Scientist: The target is a response regulator transcription factor from Sphingobacterium, possibly just one domain of it: MEKVNIAIISNVRKLRCAYRILFDQDAQSPARIVLEGPSIETFGGKIDSLGKIDFLFLDYRLVLNNTALFFSLLNDYFPRTPIFLIVDKQHFKEAQRCTNYIKAFLSTDLHPAQLFSSIRETAKCHSYF

The starting design is a minibinder of 63 residues: NLEAALKEFTWAFVKMLLRMAEEDEDEDEEDEDEDAKESRRLTAMFFRLKPRFIPIYNAIMGQ

Backbone model:
């Protein structure tokens, strides 16, 4: 299976760096981060020139205050792109308001093997159509 | 074995960053240079620490 291309949006540098290191340094990684930034606006004007993005990793912090508006903007930038919402255990209840907008939640405590398995399963389902 | 241990080191480093990120509400500024510099510093730290992990692992496991 070819590696999937991930865009990650998070206003927290350490979070973006953590996933970049994980995907770059683990030989079993099914994915690579091809685009990252602190906000949707980072990618404005560049959408047409960007390569294919298979999945979007989204920090829950960005969507709590204006959930419906934010997901509407995301859909304009990344139409029909599965969204995985990154969230820690302590904030999982708050993130539940996002359930209908996303493919799945990604716990920051999730072991890499489980994370990689989730990515592979989603890629299989997405490629059916 | 050493390969499995290196994978555990990678995960431990990633977990450390993710835990620090939970406590950190830094908002990236409009200054993309500073964001890129921090990412390079963290990545460089990972690669500086990785080879030092090997002697520690061997000392512990070489009882």
């Amino acid at each position: 299976m070819e590696k999937v291309n991930i865009a990650i949006i998070s206003n927290v540098r350490k979070l973006r760096c953590a996933y970049r290191i994980l995907f770059d340094q683990d030989a079993q990684s099914p994915a690579r981060i091809v685009l990252e930034g602190p906000s949707i606006e980072t990618f404005g004007g560049k959408i047409d020139s960007l390569g294919k993005i298979d999945f979007l990793f989204l920090d829950y912090r960005l969507v709590l205050n204006n959930t419906a508006l934010f997901f509407s903007l995301l859909n304009d930038y990344f139409p029909r792109t599965p969204i995985f919402l990154i969230v820690d255990k302590q904030h999982f209840k708050e993130a539940q308001r996002c359930t209908n907008y996303i493919k799945a939640f990604l716990s920051t405590d999730l072991h890499p093997a489980q994370l990689f398995s989730s990515i592979r399963e989603t890629a299989k389902c997405h490629s059916y159509f | 074995n050493l390969e499995a241990a290196l994978k555990e080191f990678t995960w431990a480093f990633v977990k450390m960053l993710l835990r620090m990120a939970e406590e950190d509400e830094d908002e990236d500024e409009e200054d993309e240079d500073e964001d890129a510099k921090e990412s390079r510093r963290l990545t460089a730290m990972f690669f500086r620490l990785k080879p030092r992990f090997i002697p520690i692992y061997n000392a512990i496991m070489g009882q």

How does it sit on the target?

Colleague: The structures and outcomes here are all computed predictions, so real binding may differ. The binder uses two helices joined by an acidic loop. On the first helix, Phe13, Val14, Leu17 and Leu18 cover a largely hydrophobic patch made of the target's Leu15, Cys17, Ala18, Tyr19, Ile21 and Leu22, while the binder's Trp11 rests on target His111 and Pro112. On the second, Leu42, Phe46 and Phe47 follow the target helix from Lys14 to Gln25. The binder's Asp24, Asp35 and Glu38 form salt bridges with a basic cluster, the target's Arg13, Lys14 and Arg16.

Scientist: The first trial puts arginine in place of the binder's Pro55, which has no stable contact with the target. What happens to binding?

Colleague: It likely goes up, and this becomes the best design so far. Arg55 makes no stable contact either. Proline lacks the backbone NH that a helix uses for hydrogen bonding, so replacing it may steady the second helix.

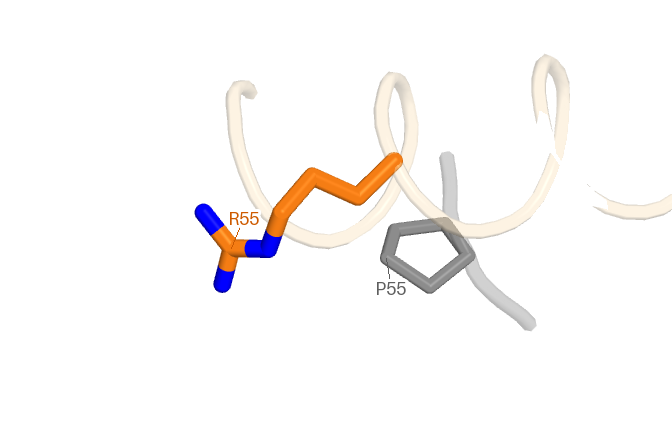
Arginine in place of Pro55, with the old side chain gray and the new one orange; target residues, blue in close-ups, are too distant to appear. Each close-up shows one of several predicted models, with close polar atoms joined by dashes; some don't hold up in repeat predictions, and the text doesn't count them.

Scientist: With Arg55 carried forward, take arginine in place of Leu42, which lies against target Lys14 and Cys17. In which direction does binding move, if any?

Colleague: Downward: predicted binding deteriorates, so Leu42 stays. Arg42 finds no lasting partner and the binder shifts. Its Phe46 leaves target Ile21 and Gln25, its Phe53 takes over there, and its Glu38 loses the salt bridge to target Lys14. A positive charge probably sits poorly on a nonpolar spot beside that lysine.

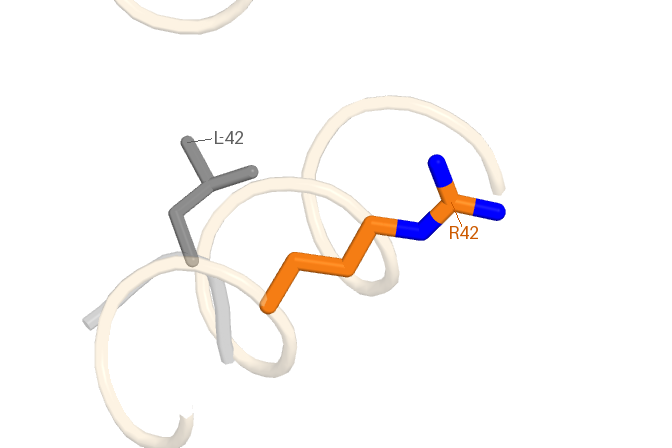
Arginine in place of Leu42, with the old binder overlaid on the new pose and no target residue near enough to show.

Scientist: Glu22, on the first helix, presses against target Asp88, another negative residue. How's binding affected by alanine in its place?

Colleague: It isn't, really, in the prediction, and the swap is not kept. Ala22 still touches target Asp88, and the backbone of the binder's Ala21 gains a hydrogen bond to target Arg61. The like charges apparently cost little.

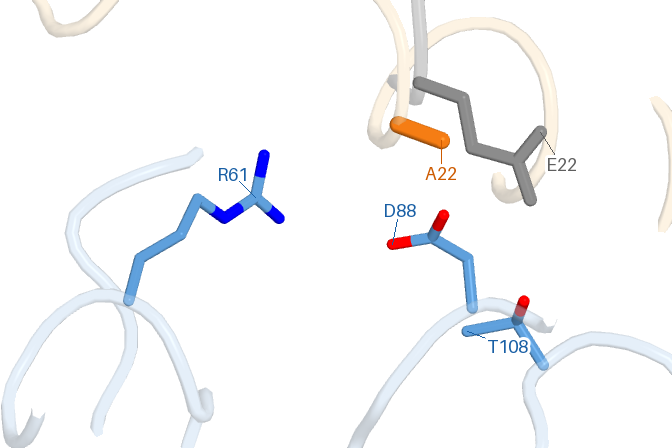
Alanine in place of Glu22, with target Arg61, Asp88 and Thr108.

Scientist: Now glutamine in place of Leu42 and methionine in place of Phe46. The leucine touches target Lys14 and Cys17, the phenylalanine target Ile21 and Gln25. Is that an upgrade?

Colleague: No, a large predicted downgrade, and both swaps are dropped. The binder can't be placed reliably, so its new contacts are unknown. Trading leucine for a polar group and a rigid ring for a flexible chain plausibly weakens the second helix's hydrophobic grip, though the trial can't divide the blame.

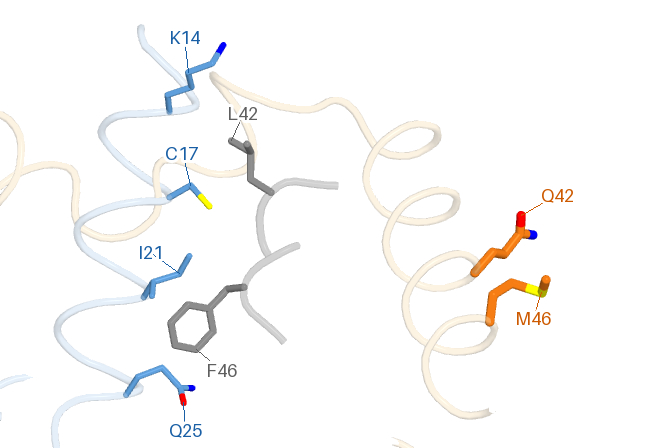
Glutamine in place of Leu42 and methionine in place of Phe46, overlaid on the earlier pose, with target Lys14, Cys17, Ile21 and Gln25.

Scientist: Next come threonine in place of Asp35 and arginine in place of Glu38. At this stage Asp35 contacts target Arg13, partly through a backbone hydrogen bond, and the binder's Glu38 pairs with target Lys14. Is this variant a poorer binder?

Colleague: No, it is predicted to be equivalent, and neither swap is kept. Both new residues lie against target Arg13, despite the new arginine's matching charge. The binder's Glu27 also settles there, which may help offset the lost salt bridge.

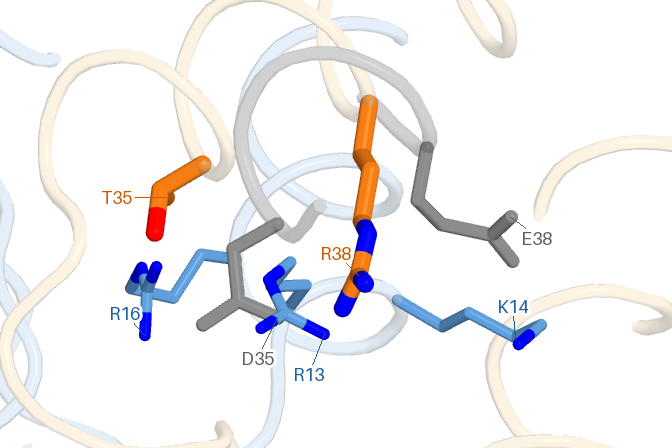
Threonine in place of Asp35 and arginine in place of Glu38, with target Arg13, Lys14 and Arg16.

Scientist: Take tyrosine in place of Glu22, the neighbor of target Asp88, with tryptophan in place of Glu38, the partner of target Lys14. Does that raise, lower or preserve binding?

Colleague: It is expected to preserve it, so both glutamates stay. Tyr22 reaches target Leu15, Tyr60, Arg61, Asp88 and Thr108 and hydrogen bonds to the backbone of target Ile86. The binder's Trp38 leans on target Arg13. The added packing may merely balance the missing salt bridge.

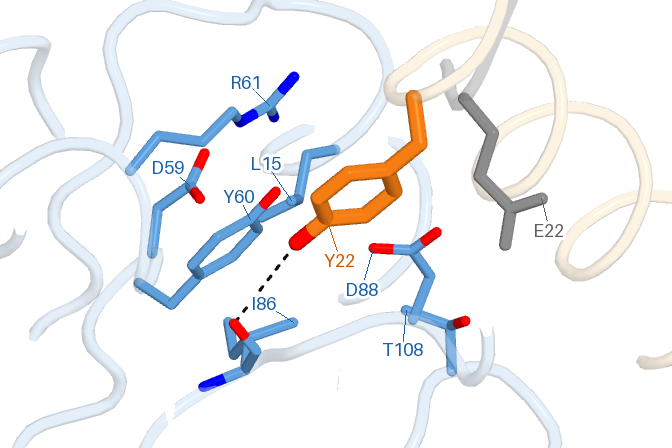
Tyrosine in place of Glu22, with target residues including Leu15, Tyr60, Arg61, Ile86 and Asp88.

Scientist: In the binder's loop, Asp24 forms a salt bridge with target Lys14, and Glu27 grazes target Asn11, Val12 and Arg13. What happens with alanine in place of Asp24 and leucine in place of Glu27?

Colleague: Binding likely stays put, and the loop is left as it was. Ala24 loses the contact, and Leu27 only brushes target Asn11. Elsewhere, the binder's Glu8 gains a hydrogen bond to target His111, while its Lys50 loses one to target Gln25. A salt bridge from a loop may be worth little when water competes for both charges.

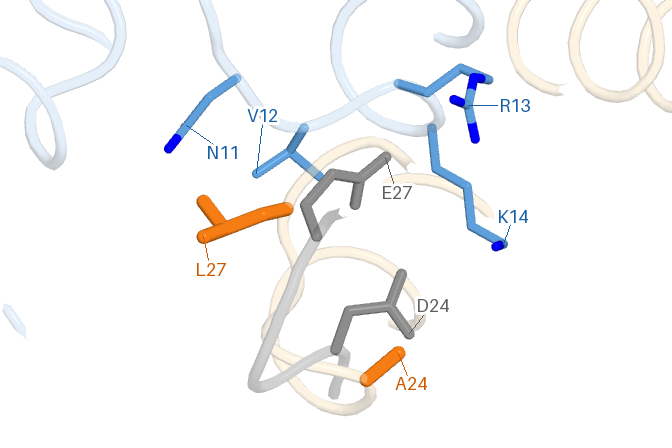
Alanine in place of Asp24 and leucine in place of Glu27, with target Asn11, Val12, Arg13 and Lys14.

Scientist: And aspartate in place of that lightly touching Glu27, on its own? Which way does binding go?

Colleague: No change is predicted, and Glu27 stays. The shorter acid has no lasting contact, which suggests that the light touch contributes little.

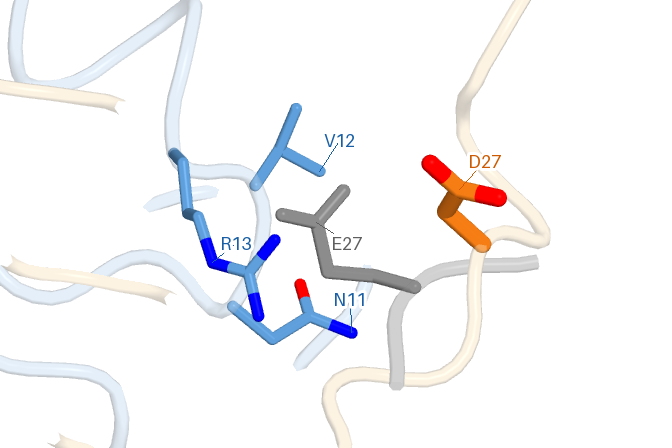
Aspartate in place of Glu27, with target Asn11, Val12 and Arg13.

Scientist: How's binding affected by phenylalanine in place of the same Glu27, plus threonine in place of Lys50, which hydrogen bonds from the second helix to target Gln25?

Colleague: Negatively, by prediction, so neither is kept. Phe27 skims target Asn11 and Arg13, and the binder's Thr50 loses the hydrogen bond, although its Asp28 gains a salt bridge to target Arg13. That hydrogen bond also disappears harmlessly in the Ala24 and Leu27 variant, so it is an incomplete explanation. An exposed ring or threonine's weak helix preference could contribute.

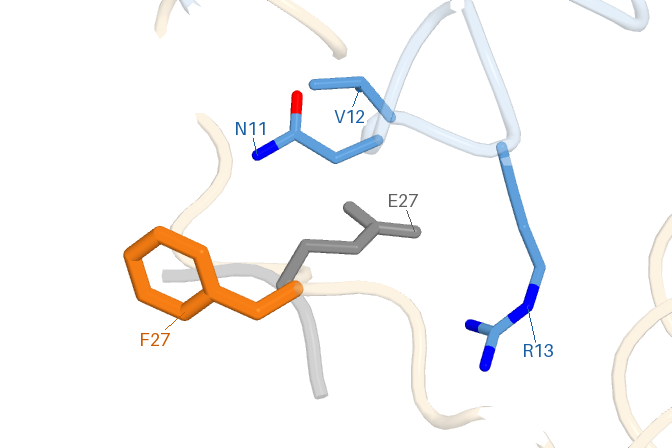
Phenylalanine in place of Glu27, with target Asn11, Val12 and Arg13.

Scientist: Ala21, on the binder's first helix, nestles against target Lys14 and Leu15. Is asparagine in its place an upgrade?

Colleague: No, a predicted downgrade, and alanine stays. Asn21 keeps both contacts and adds target Val12, but a larger, polar side chain probably fits poorly against these nonpolar groups.

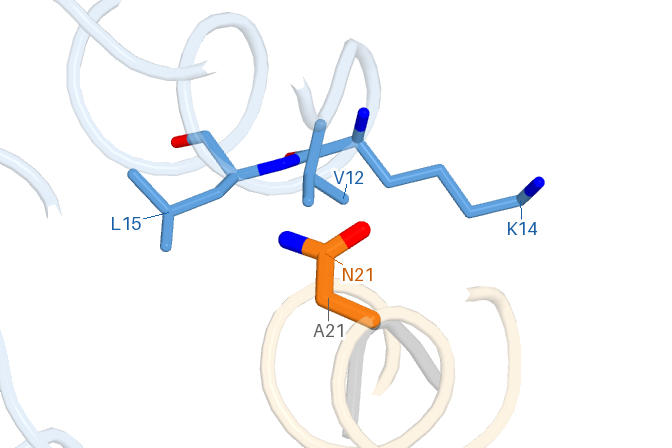
Asparagine in place of Ala21, with target Val12, Lys14 and Leu15.

Scientist: The binder's Phe47 rests on target Gln25. With leucine in its place, is the variant a poorer binder than the best design so far?

Colleague: No, an equivalent one as modelled, and it isn't adopted. Leu47 hardly reaches target Gln25. The binder's Val14 and Lys50 lose their contacts with target Ile21 and Gln25 respectively, while its Glu8 bonds to target His111. The ring at position 47 seems dispensable.

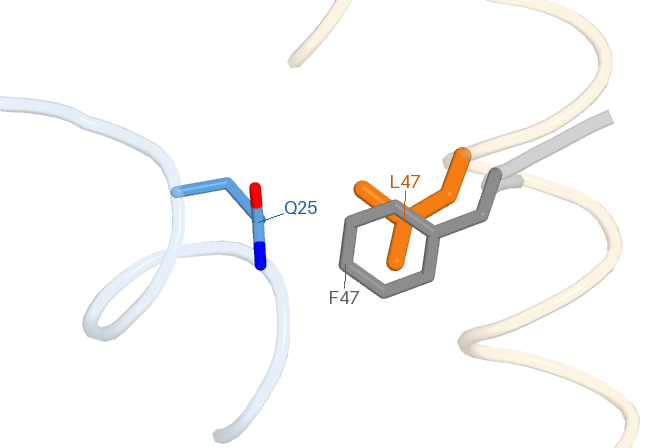
Leucine in place of Phe47, with target Gln25.

Scientist: Does lysine in place of Ala21, again at the contact with target Lys14 and Leu15, raise, lower or preserve binding?

Colleague: It lowers predicted binding, so Ala21 remains. Lys21 holds neither contact, and the binder's Glu22 moves from target Asp88 to target Val12. Repulsion from target Lys14 may play a part, but since asparagine also does worse, the simpler inference is that this spot suits something small and nonpolar.

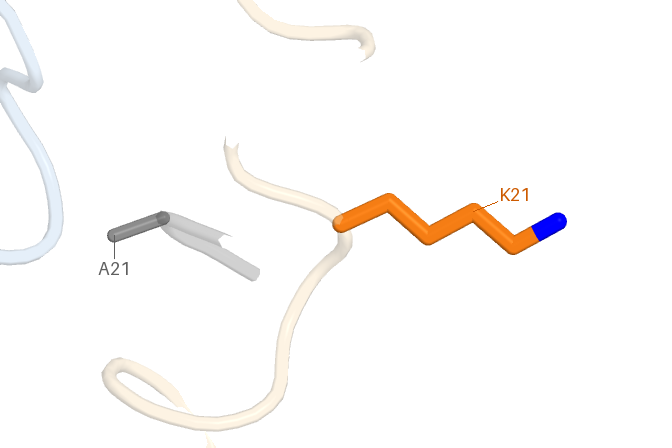
Lysine in place of Ala21, with the old binder overlaid on the new pose and no target residue near enough to show.

Scientist: Early in the first helix, Lys7 only just reaches target Asp26 and Gln28. What happens to binding with serine in its place?

Colleague: It likely goes up, and Ser7 joins Arg55 in the best design so far. The serine hydrogen bonds to target Asp26. The binder's Glu3 and Glu8 gain hydrogen bonds to target Gln28 and His111 respectively, and its Thr10 meets target Leu22. A short hydroxyl side chain may let this end of the helix settle closer than a long lysine does, even though lysine's charge complements the aspartate.

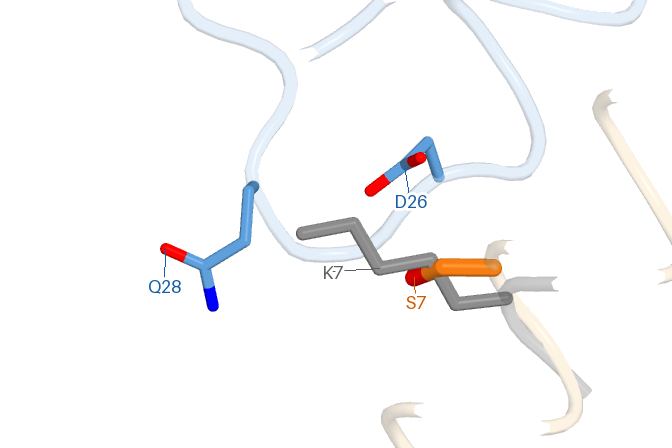
Serine in place of Lys7, with target Asp26 and Gln28.

Scientist: On that design, take asparagine in place of Asp28, a loop residue without a regular target partner. Does binding move either way?

Colleague: No shift is expected, and Asp28 stays. Asn28 just brushes target Asn11, so the charge here seems to matter little.

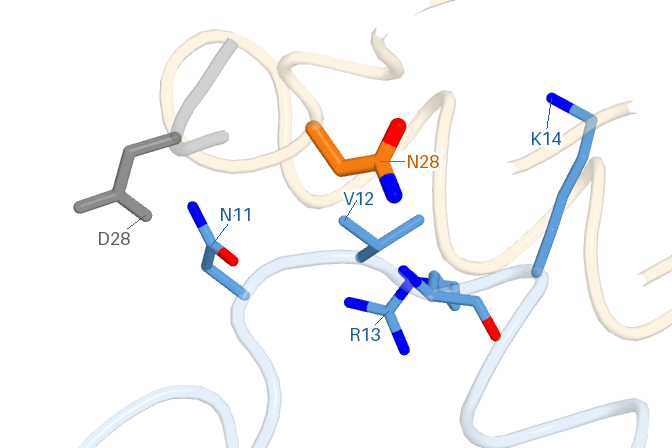
Asparagine in place of Asp28, with the old binder overlaid on the new pose, beside target Asn11, Val12, Arg13 and Lys14.

Scientist: How's binding affected by arginine in place of Leu49 and alanine in place of Pro51? Both positions are on the second helix, with no stable target contact.

Colleague: Positively, the prediction says, and both are carried forward. Neither new residue holds on to the target, so contacts don't explain it. Removing another proline may firm up the helix, and arginine may suit an exposed position better than leucine, but the trial can't credit either alone.

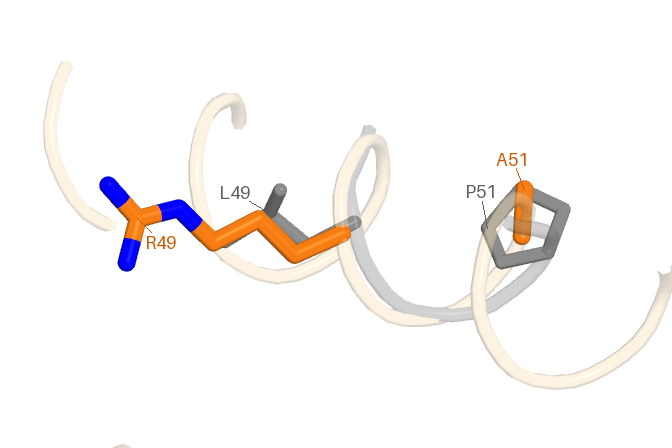
Arginine in place of Leu49 and alanine in place of Pro51, with no target residue near enough to show.

Scientist: Then asparagine in place of Glu23 on the first helix, and glycine in place of Ala44 on the second. Neither original engages the target. Is that an upgrade?

Colleague: No, more of a sidegrade in predicted binding, and it is set aside. The replacements don't engage the target either. Glycine tends to loosen helices, but no net cost shows in this pair.

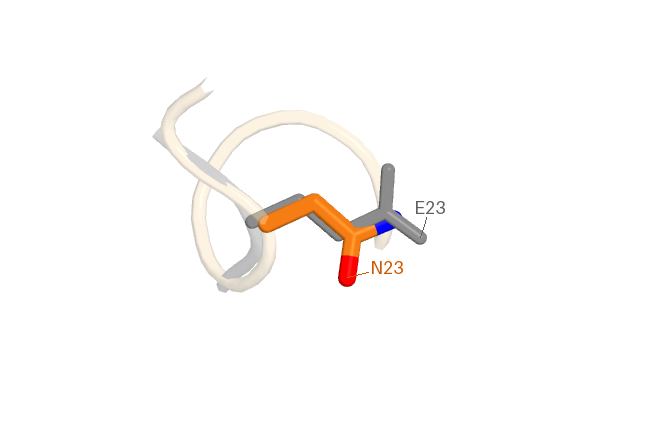
Asparagine in place of Glu23, with no target residue in drawing range.

Scientist: Met20, on the first helix, lies along target Lys14. Does glutamate in its place make a poorer binder?

Colleague: No, it is computed to be equivalent, so Met20 stays. Glu20 keeps the packing and adds a salt bridge to that lysine. The cost of stripping water from the charges may cancel their attraction.

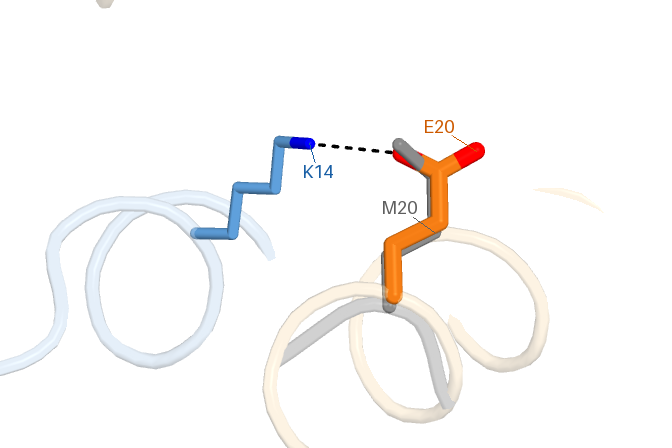
Glutamate in place of Met20, with target Lys14.

Scientist: Does isoleucine in place of Phe46, whose ring spans target Ile21 and Gln25, raise, lower or preserve binding?

Colleague: It lowers predicted binding sharply, and Phe46 is retained. Ile46 touches only target Ile21. The first helix suffers too: the binder's Glu3, Thr10 and Val14 lose contact with target Ala27, Leu22 and Ile21 respectively. Being hydrophobic seems insufficient here, and the ring's reach and flat shape probably help seat both helices.

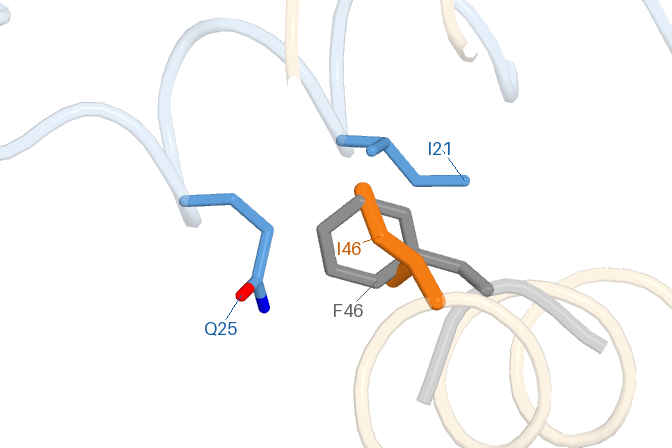
Isoleucine in place of Phe46, with target Ile21 and Gln25.

Scientist: What happens with arginine in place of Lys37, on the second helix and without a lasting target contact?

Colleague: Binding likely stays put, and so does Lys37. Arginine keeps the charge and also finds no partner, so the target probably sees little difference.

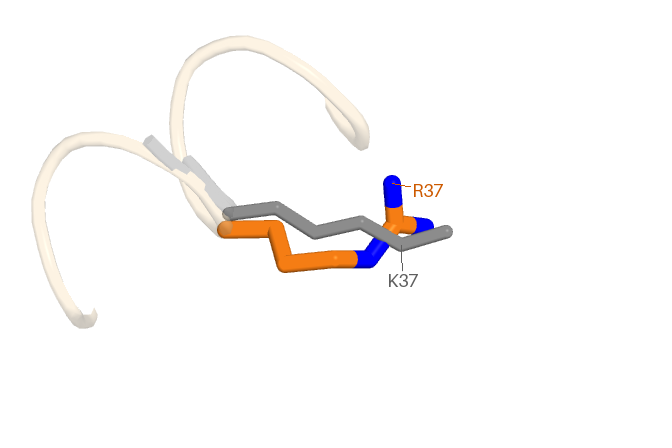
Arginine in place of Lys37, with no target residue near enough to show.

Scientist: Which design comes out best overall?

Colleague: The one with serine in place of Lys7, arginine in place of Leu49, alanine in place of Pro51 and arginine in place of Pro55. It is predicted to bind far better than the start, with a confidently modelled interface. Its sequence is: NLEAALSEFTWAFVKMLLRMAEEDEDEDEEDEDEDAKESRRLTAMFFRRKARFIRIYNAIMGQ

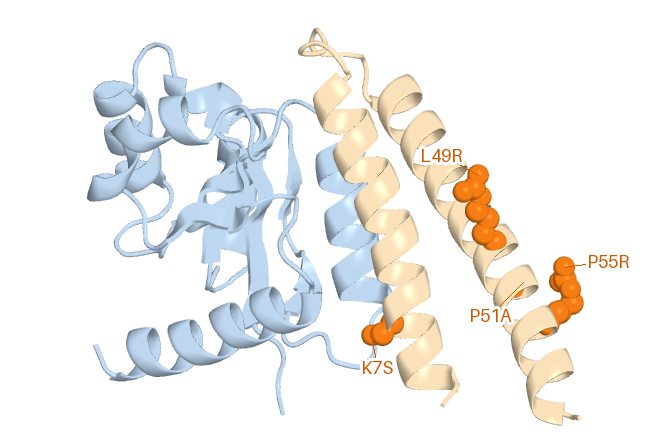
The final complex, with the target pale blue, the binder pale orange and the side chains that differ from the start as orange spheres.

Scientist: So what does this target want from a binder?

Colleague: The predictions favor a hydrophobic face against the target helix from Lys14 to Gln25. On the binder, that means phenylalanine at 46, a nonpolar residue such as leucine at 42, and a small alanine at 21. The binder's Trp11, Phe13, Val14, Leu17 and Leu18 complete that face, though no trial tests them. The predictions also favor a short hydrogen bond donor at binder position 7, facing target Asp26, and a second helix without prolines, with clearer evidence at 55 than at 51.

Acidic binder residues complement the target's Arg13, Lys14 and Arg16, but individual salt bridges there seem expendable, and the variants with extra contacts at binder positions 20 and 22 show no predicted gain. What the predictions disfavor on the binder is a larger polar or charged residue at 21, a positive charge at 42, and giving up the ring at 46.